Q: What is the starting design, and how does it sit on its target?

The target, the Rhizobiaceae phage terminase Nu1 subunit: MKLTTAELALLLGLTTRRVNQLAEEGLVVRLGHGEFDGPQSIQRYVEHASNRGKDKETQIDKEREEARLKKEQADTQELKNAKLRKELLPVEEVSRVWSEQVSSIRSGLLAVVSRTRQRMSLSPEDALILDEEIRDAMTKLADGVDIYDADLGDLEEGDGDPSPASENQSVRMDGKGNSPT

The starting 92-residue minibinder: MSEETKKGLEEVIKAPSDIQAEILQEAIEAIMDIAINKYLREGPKDEEKFEAIEDILEQALDLLEQFREFNPEKFEEFKKEREEILEELRNQ

Predicted starting complex, target first:
């Protein structure tokens, strides 16, 4: 069954521009100028979309990670602003409060986990999931403390080198090299 | 000490505490999901298993209460959810 570009676009729920892009990528079957093999194009597109299902899961994980990174960067910037206002913050007291909070959370989580294992006969699968979630939480807690303590240490001694995640500098190393950021 | 200085100090202390409370709440919710799902898969077989769930949720609530002032809405949602879950499990 032969379809025009517009008919194939309608059938797939895409624009005609997108259909032409797919044809250039070999993801639909073009028979000639403005003519497409309907059945083979649909089969190939469905196969491609199925693979994009895997890419969507990866993209969702990526978006979650990017959101987490943005929040962490904002929190780090708030700490750096306090660092620039040195006389506004009793550094030792702030560091002590956060370390005590992390220690309390860590001890409490371990107690809940221990109680869960004691009171329930977890399957090996559930036990692995539980262990993974706790390790993730402990890592997040440690990362938060380490980032904060490092910034406070910089207030005192200062590397003096704003070792970028090199992003501020490496952006200019792109092939175009002239990113406006 | 100026008002701007006091406000700046409060803001710096609050942000790390909010992050820690969120990490704790996410971990507690994951533990709770594991425990509840295990209980539901096996069914309400005896009072000891129900008491185990009740004990775990009570301990989790006590831990979250320590951080209530940093995320009071999330604490109250967990407390309400805990009560609803226990009632549903008891009625099975």
């Amino acid at each position: 069954m032969k379809l025009t570009t517009a008919e194939l676009a309608l059938l797939l729920g895409l624009t005609t521009r997108r259909v032409n892009q797919l044809a250039e990528e070999g993801l639909v079957v073009r028979l000639g100028h403005g003519e497409f093999d309907g059945p083979q194009s649909i089969q190939r597109y469905v196969e491609h979309a199925s693979n994009r299902g895997k890419d969507k899961e990866t993209q969702i994980d990526k978006e979650r990670e990017e959101a987490r990174l943005k929040k962490e960067q904002a929190d780090t910037q708030e700490l750096k602003n306090a660092k620039l206002r040195k006389e506004l913050l009793p550094v030792e007291e702030v560091s002590r409060v956060w370390s005590e909070q992390v220690s309390s959370i860590r001890s409490g989580l371990l107690a809940v986990v221990s109680r869960t294992r004691q009171r329930m006969s977890l399957s090996p699968e559930d036990a692995l999931i539980l262990d993974e979630e706790i390790r993730d939480a402990m890592t997040k807690l440690a990362d938060g403390v380490d980032i904060y303590d490092a910034d406070l240490g910089d207030l005192e001694e200062g590397d003096g080198d704003p070792s970028p995640a090199s992003e501020n500098q490496s952006v200019r190393m792109d092939g175009k090299g002239n990113s406006p950021t | 000490m100026s008002e701007e200085t006091k406000k700046g100090l409060e803001e710096v202390i609050k942000a790390p505490s909010d992050i820690q409370a969120e990490i704790l709440q996410e971990a507690i919710e994951a533990i709770m999901d594991i425990a509840i799902n295990k209980y539901l898969r096996e069914g309400p077989k005896d009072e000891e298993k129900f008491e185990a769930i009740e004990d775990i949720l009570e301990q989790a609530l006590d831990l979250l209460e320590q951080f209530r002032e940093f995320n009071p809405e999330k604490f109250e949602e967990f407390k309400k959810e805990r009560e609803e879950i226990l009632e549903e499990l008891r009625n099975q």

A: Structures and outcomes here are all computed, with nothing measured in a lab. The binder's first two helices lie against a largely hydrophobic helical surface that includes the target's Ile105, Leu109, Val112 and Met120. Salt bridges to the target's Arg115, Arg119 and Lys140 flank this patch.

Q: What comes of glycine in place of Ala30, in the binder's first helix?

A: Predicted binding is stronger, and the edit is kept. Alanine rests against the target's Glu133, which glycine only grazes. Losing the methyl group may ease crowding, though glycine usually costs helix stability.

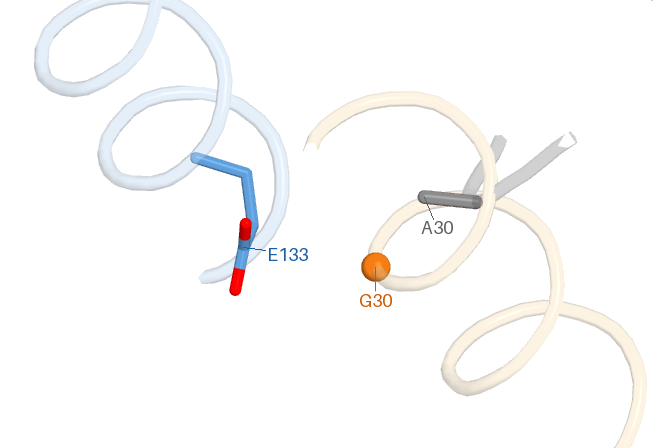
Glycine in place of Ala30 beside the target's Glu133, with the old side chain gray, the new orange and target residues blue. The close-ups each come from a single predicted structure, whose polar contacts are dashed; the text goes by what most predictions agree on, which may be fewer bonds.

Q: And phenylalanine in place of Met1, at the binder's tip?

A: Predicted binding is reduced, so methionine stays. Neither residue touches the target steadily, leaving the loss unexplained.

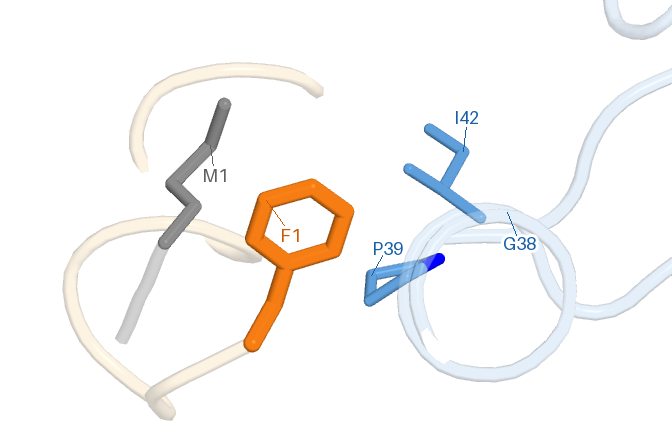
Phenylalanine in place of Met1, with the target's Gly38, Pro39 and Ile42.

Q: What about valine in place of Lys38, late in the first helix?

A: This is computed to be favorable and joins the running best. Lysine hydrogen-bonds to the backbone of the target's Met120 and Ser121 and leans on Leu122. Valine keeps only a contact with Met120, which the binder's Lys49 now also reaches. A compact nonpolar group probably suits this spot beside a methionine better than a long charged one.

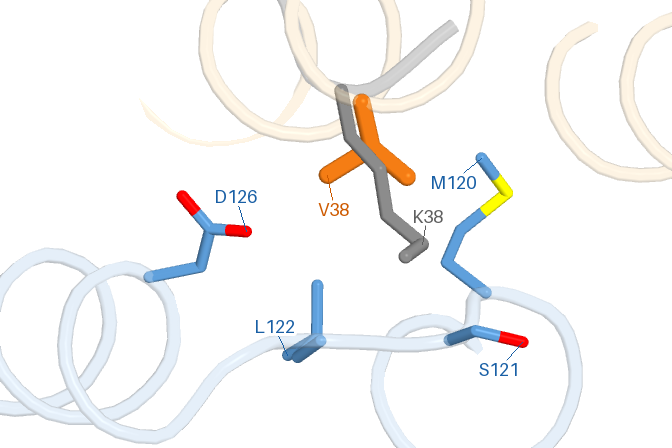
Valine in place of Lys38, with the target's Met120, Ser121, Leu122 and Asp126.

Q: How does methionine in place of Gln59, in the second helix, fare?

A: Predicted binding is essentially unchanged, and glutamine stays. Both touch the target's Val112 and Arg115, but methionine trades the hydrogen bond to Arg115 for contact with Ala111. The binder also shifts, gaining contacts near the target's N-terminus without net benefit.

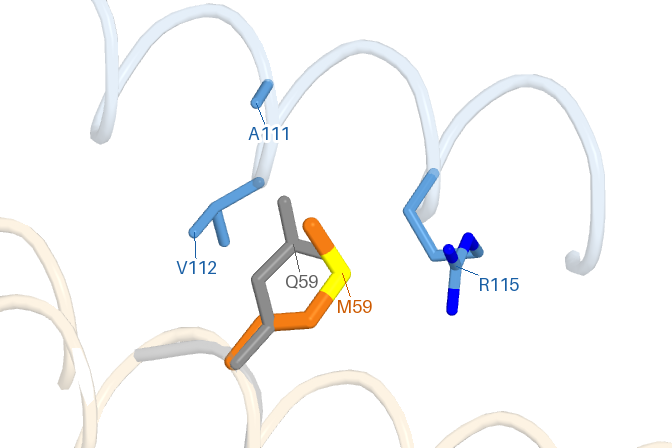
Methionine in place of Gln59, with the target's Ala111, Val112 and Arg115.

Q: And arginine in place of Phe67, further along that helix?

A: The design is less likely to bind, by the model, so the edit is dropped. Arginine still meets the target's Ile105, but the binder moves. A charged side chain is presumably a poorer partner for isoleucine than a nonpolar ring.

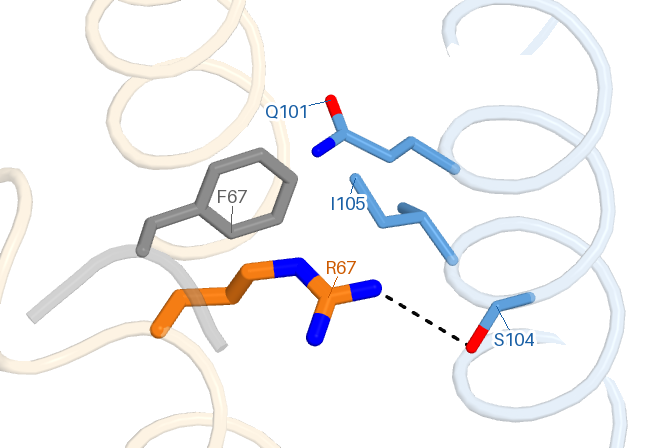
Arginine in place of Phe67, with the target's Gln101, Ser104 and Ile105.

Q: What does tyrosine in place of Glu4, early in the first helix, do?

A: It leaves predicted binding about level and is not kept. Neither side chain has a lasting target contact, although the binder shifts and its Glu29 pairs with the target's Arg17.

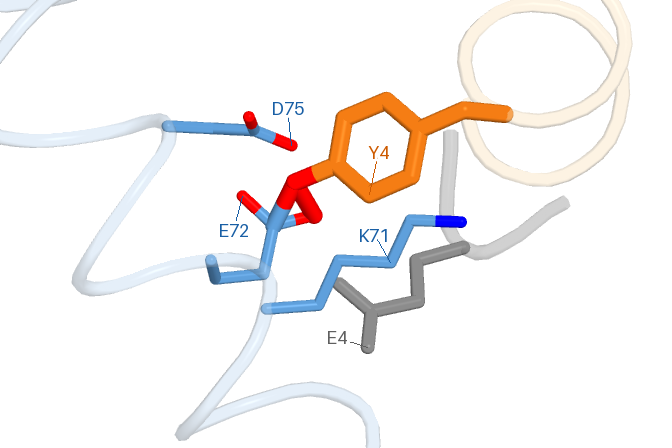
Tyrosine in place of Glu4, with the target's Lys71, Glu72 and Asp75.

Q: What about tyrosine in place of Glu4 together with aspartate in place of Glu22 and glutamine in place of Arg82?

A: Predicted binding is improved, and all three enter the running best. None of these positions, in the first and third helices, contacts the target steadily before or after. Elsewhere, the binder's Phe67 gains the target's Ser104 while the binder's Leu63 loses the target's Leu109. The contacts offer no clear explanation, and no single edit can take credit.

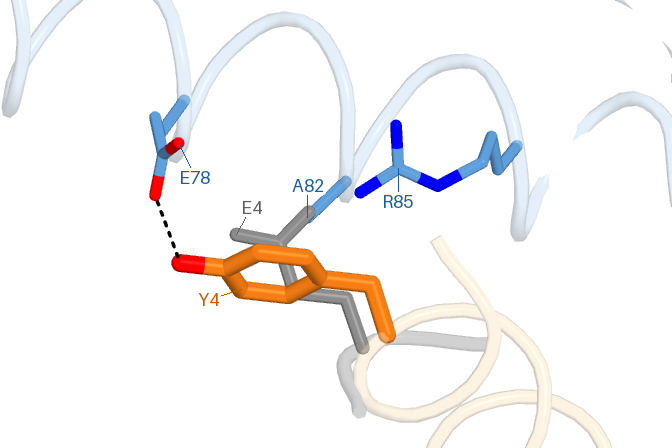
Tyrosine in place of Glu4, with the target's Glu78, Ala82 and Arg85.

Q: In the second helix, what follows from leucine in place of Glu48, tyrosine in place of Gln59 and tyrosine in place of Phe67?

A: Predicted binding is much weaker, and the set is discarded. Beforehand, Glu48 skims the target's Arg119, Gln59 meets its Val112 and Arg115, and Phe67 covers its Gln101, Ser104 and Ile105. The variant cannot be placed reliably, so crowding by the tyrosines is only a guess.

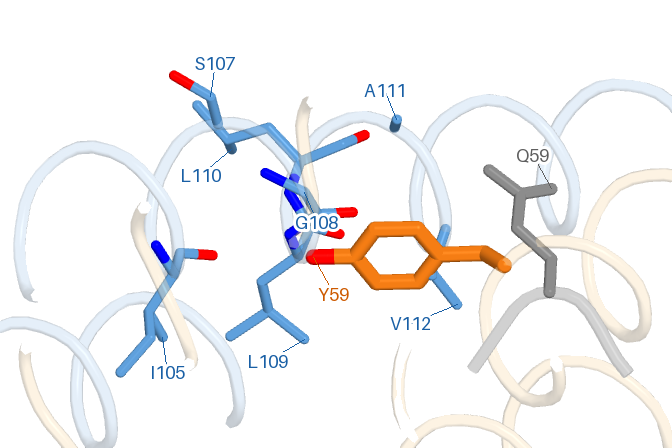
Tyrosine in place of Gln59, laid onto the earlier pose near the target's Gly108, Ala111 and Val112.

Q: What happens with lysine in place of Val38?

A: This reversal is expected to reduce affinity sharply, so valine remains. Lysine gives up the target's Met120 for a salt bridge with its Asp126. The binder shifts, its Arg41 loses that same aspartate, and its Lys49 leaves Met120. The new bridge apparently fails to repay the disturbance.

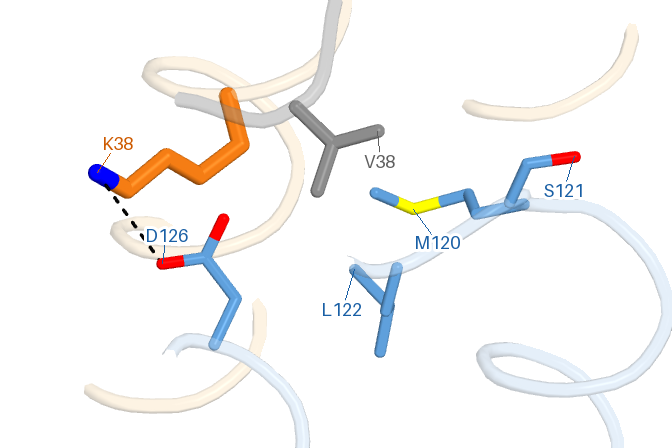
Lysine in place of Val38, with the target's Met120, Ser121, Leu122 and Asp126.

Q: And valine in place of Ile23, leucine in place of Lys49 and methionine in place of Ile56?

A: Together they are computed to be strongly unfavorable, and none is kept. In the running best, Ile23 fits against the target's Ala137, Lys140 and Leu141, Lys49 meets its Met120 and Ser121, and Ile56 meets its Arg115, Thr116 and Met120. No trustworthy arrangement emerges afterwards. Shape may matter as well as hydrophobicity, but the edits cannot be separated.

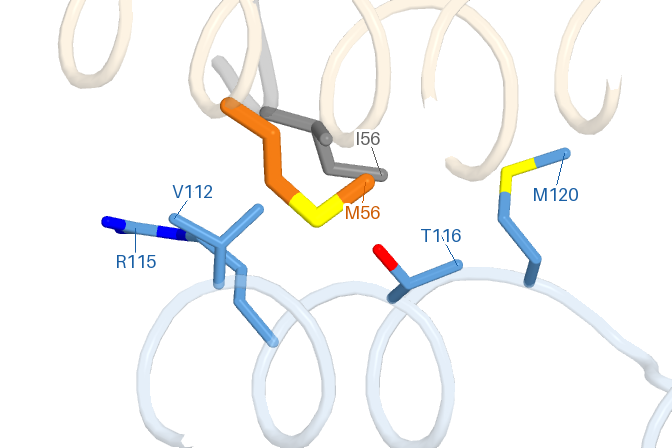
Methionine in place of Ile56, laid onto the earlier pose with the target's Val112, Arg115, Thr116 and Met120.

Q: How about leucine in place of Lys7, in the first helix?

A: Predicted binding barely moves, and lysine stays. Leucine reaches the target's Leu155 where lysine has no steady partner, but this peripheral contact seems to add little.

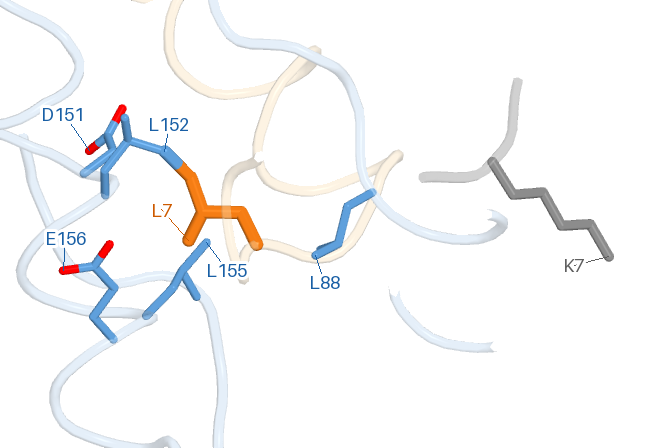
Leucine in place of Lys7, with the target's Leu88, Leu152 and Leu155.

Q: And glutamine in place of Pro16, in the same helix?

A: The design is about as likely to bind, by the model, and proline is retained. Proline sits against the target's Trp98 and Tyr148, while glutamine keeps only Trp98. The binder shifts and its Asp55 pairs with the target's Arg115, perhaps compensating.

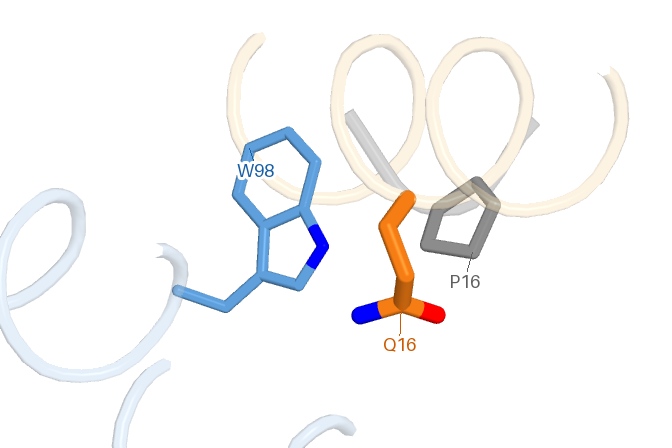
Glutamine in place of Pro16, with the target's Trp98.

Q: What comes of tyrosine in place of Arg41, isoleucine in place of Glu42 and methionine in place of Lys49?

A: Predicted binding is greatly reduced, and the running best stands. The variant has no dependable placement. Its side chains cannot reproduce Arg41's salt bridge to the target's Asp126 or Lys49's hydrogen bond to the target's Ser121, which Glu42 only brushes. Stripping the charges from this edge may be the cause.

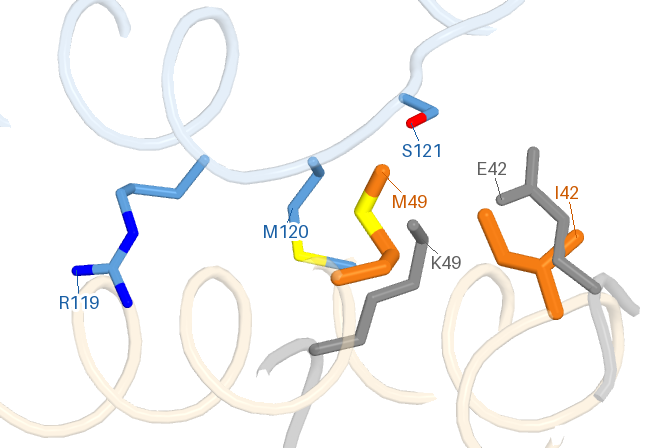
Methionine in place of Lys49 and isoleucine in place of Glu42, laid onto the earlier pose with the target's Arg119, Met120 and Ser121.

Q: And leucine in place of Ala35, aspartate in place of Glu42 and serine in place of Lys49?

A: Predicted binding is much the same, so these are left out. Leucine touches the target's Met120 as alanine does, aspartate brings like charge near the target's Asp126, and serine loses the lysine's contacts. Lys49 therefore looks dispensable, at least in this combination.

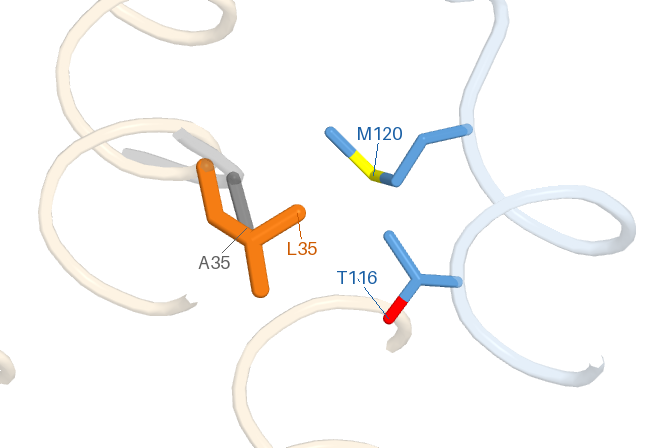
Leucine in place of Ala35, with the target's Thr116 and Met120.

Q: What about glutamate in place of Gln20, proline in place of Ala35 and valine in place of Leu63?

A: The set is expected to reduce affinity and is not adopted. The binder shifts, and glutamate keeps the target's Trp98 but loses its Ile105 and Leu141. Proline adds the target's Thr116 to Met120, while valine stays over the target's Gly108. A charge among nonpolar residues or a proline within the helix could be responsible.

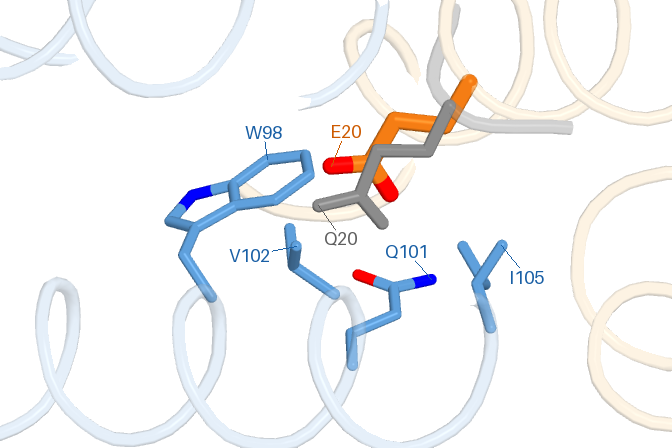
Glutamate in place of Gln20, with the target's Trp98, Gln101, Val102 and Ile105.

Q: How does leucine in place of Ala35 do alone?

A: It is computed to be roughly neutral, and alanine stays. Both meet the target's Met120, but the binder's Ile31 loses the target's Val112 and Thr116. The extra bulk seems to displace contacts more than add them.

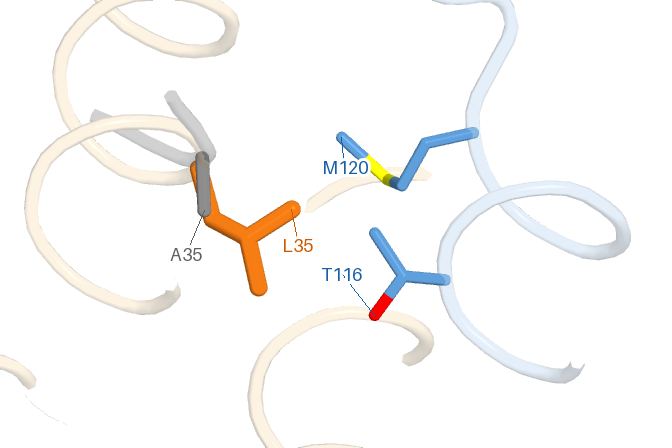
Leucine alone in place of Ala35, with the target's Thr116 and Met120.

Q: And lysine in place of Glu51, in the second helix?

A: Predicted binding is effectively unchanged, and glutamate remains. Either residue only skirts the target's Arg119, probably too loosely for the charge reversal to matter.

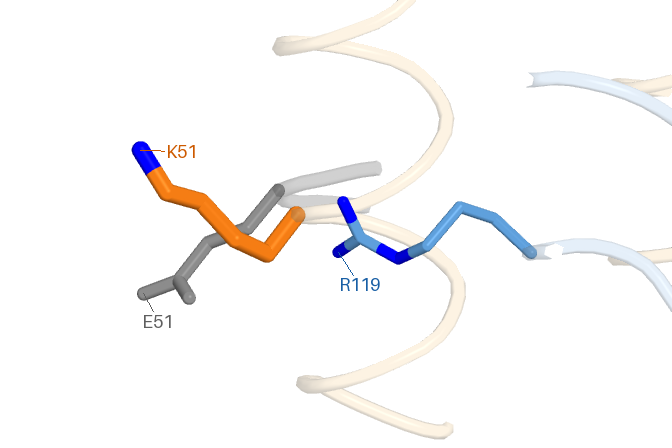
Lysine in place of Glu51, with the target's Arg119.

Q: What follows from leucine in place of Ile23, arginine in place of Glu42 and phenylalanine in place of Leu63?

A: Predicted binding is far weaker, and the set is dropped. Leucine loses the target's Ala137, arginine stays marginal to its Ser121, and phenylalanine adds its Ile105 to Gly108. The binder shifts, breaking the hydrogen bond from its Ser17 to the target's Gln101. The ring may wedge the helices apart, though it is not tested alone.

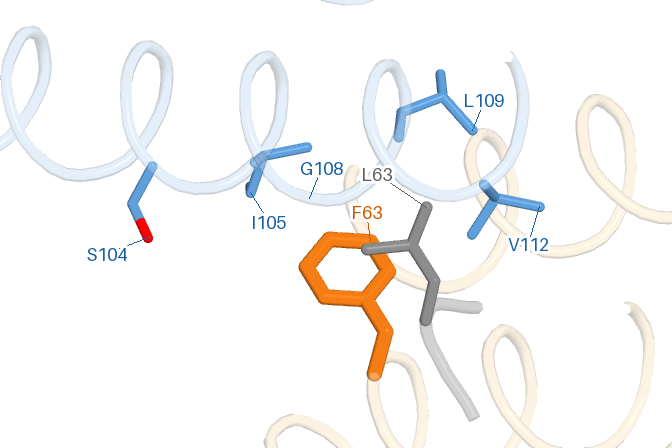
Phenylalanine in place of Leu63, with the target's Ser104, Ile105, Gly108, Leu109 and Val112.

Q: Which design is best overall?

A: It carries Tyr4, Asp22, Gly30, Val38 and Gln82. Its modelled interface is confident, and its predicted binding is far stronger than at the start.

Its sequence: MSEYTKKGLEEVIKAPSDIQADILQEAIEGIMDIAINVYLREGPKDEEKFEAIEDILEQALDLLEQFREFNPEKFEEFKKEQEEILEELRNQ

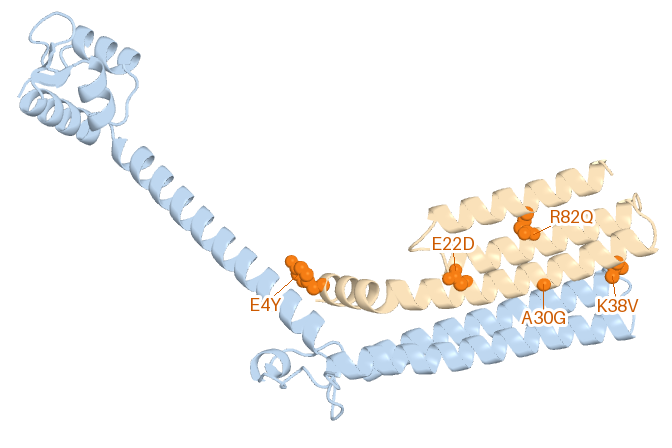
The final complex, with the target pale blue, the binder pale orange and side chains that differ from the start as orange spheres.

Q: What does this target want from a binder?

A: The predictions favor a nonpolar face, with the binder's Ile23, Leu24, Ile31, Ile34, Ile56, Leu63 and Phe67 covering the target's helices. Around it, the binder's Ser17, Gln20 and Gln59 supply neutral polar groups, while its Glu26, Arg41 and Asp55 pair with the target's Lys140, Asp126 and Arg119. Many of these roles rest on modelled contacts or grouped edits alone.

The clearest preferences are for compact valine at binder position 38 beside the target's Met120, glycine at 30 opposite its Glu133, and a nonpolar ring at 67 against its Ile105. The predictions argue against lysine at 38 and arginine at 67 and, less certainly, against reshaping the core isoleucines, enlarging Leu63 or stripping the charges around Arg41.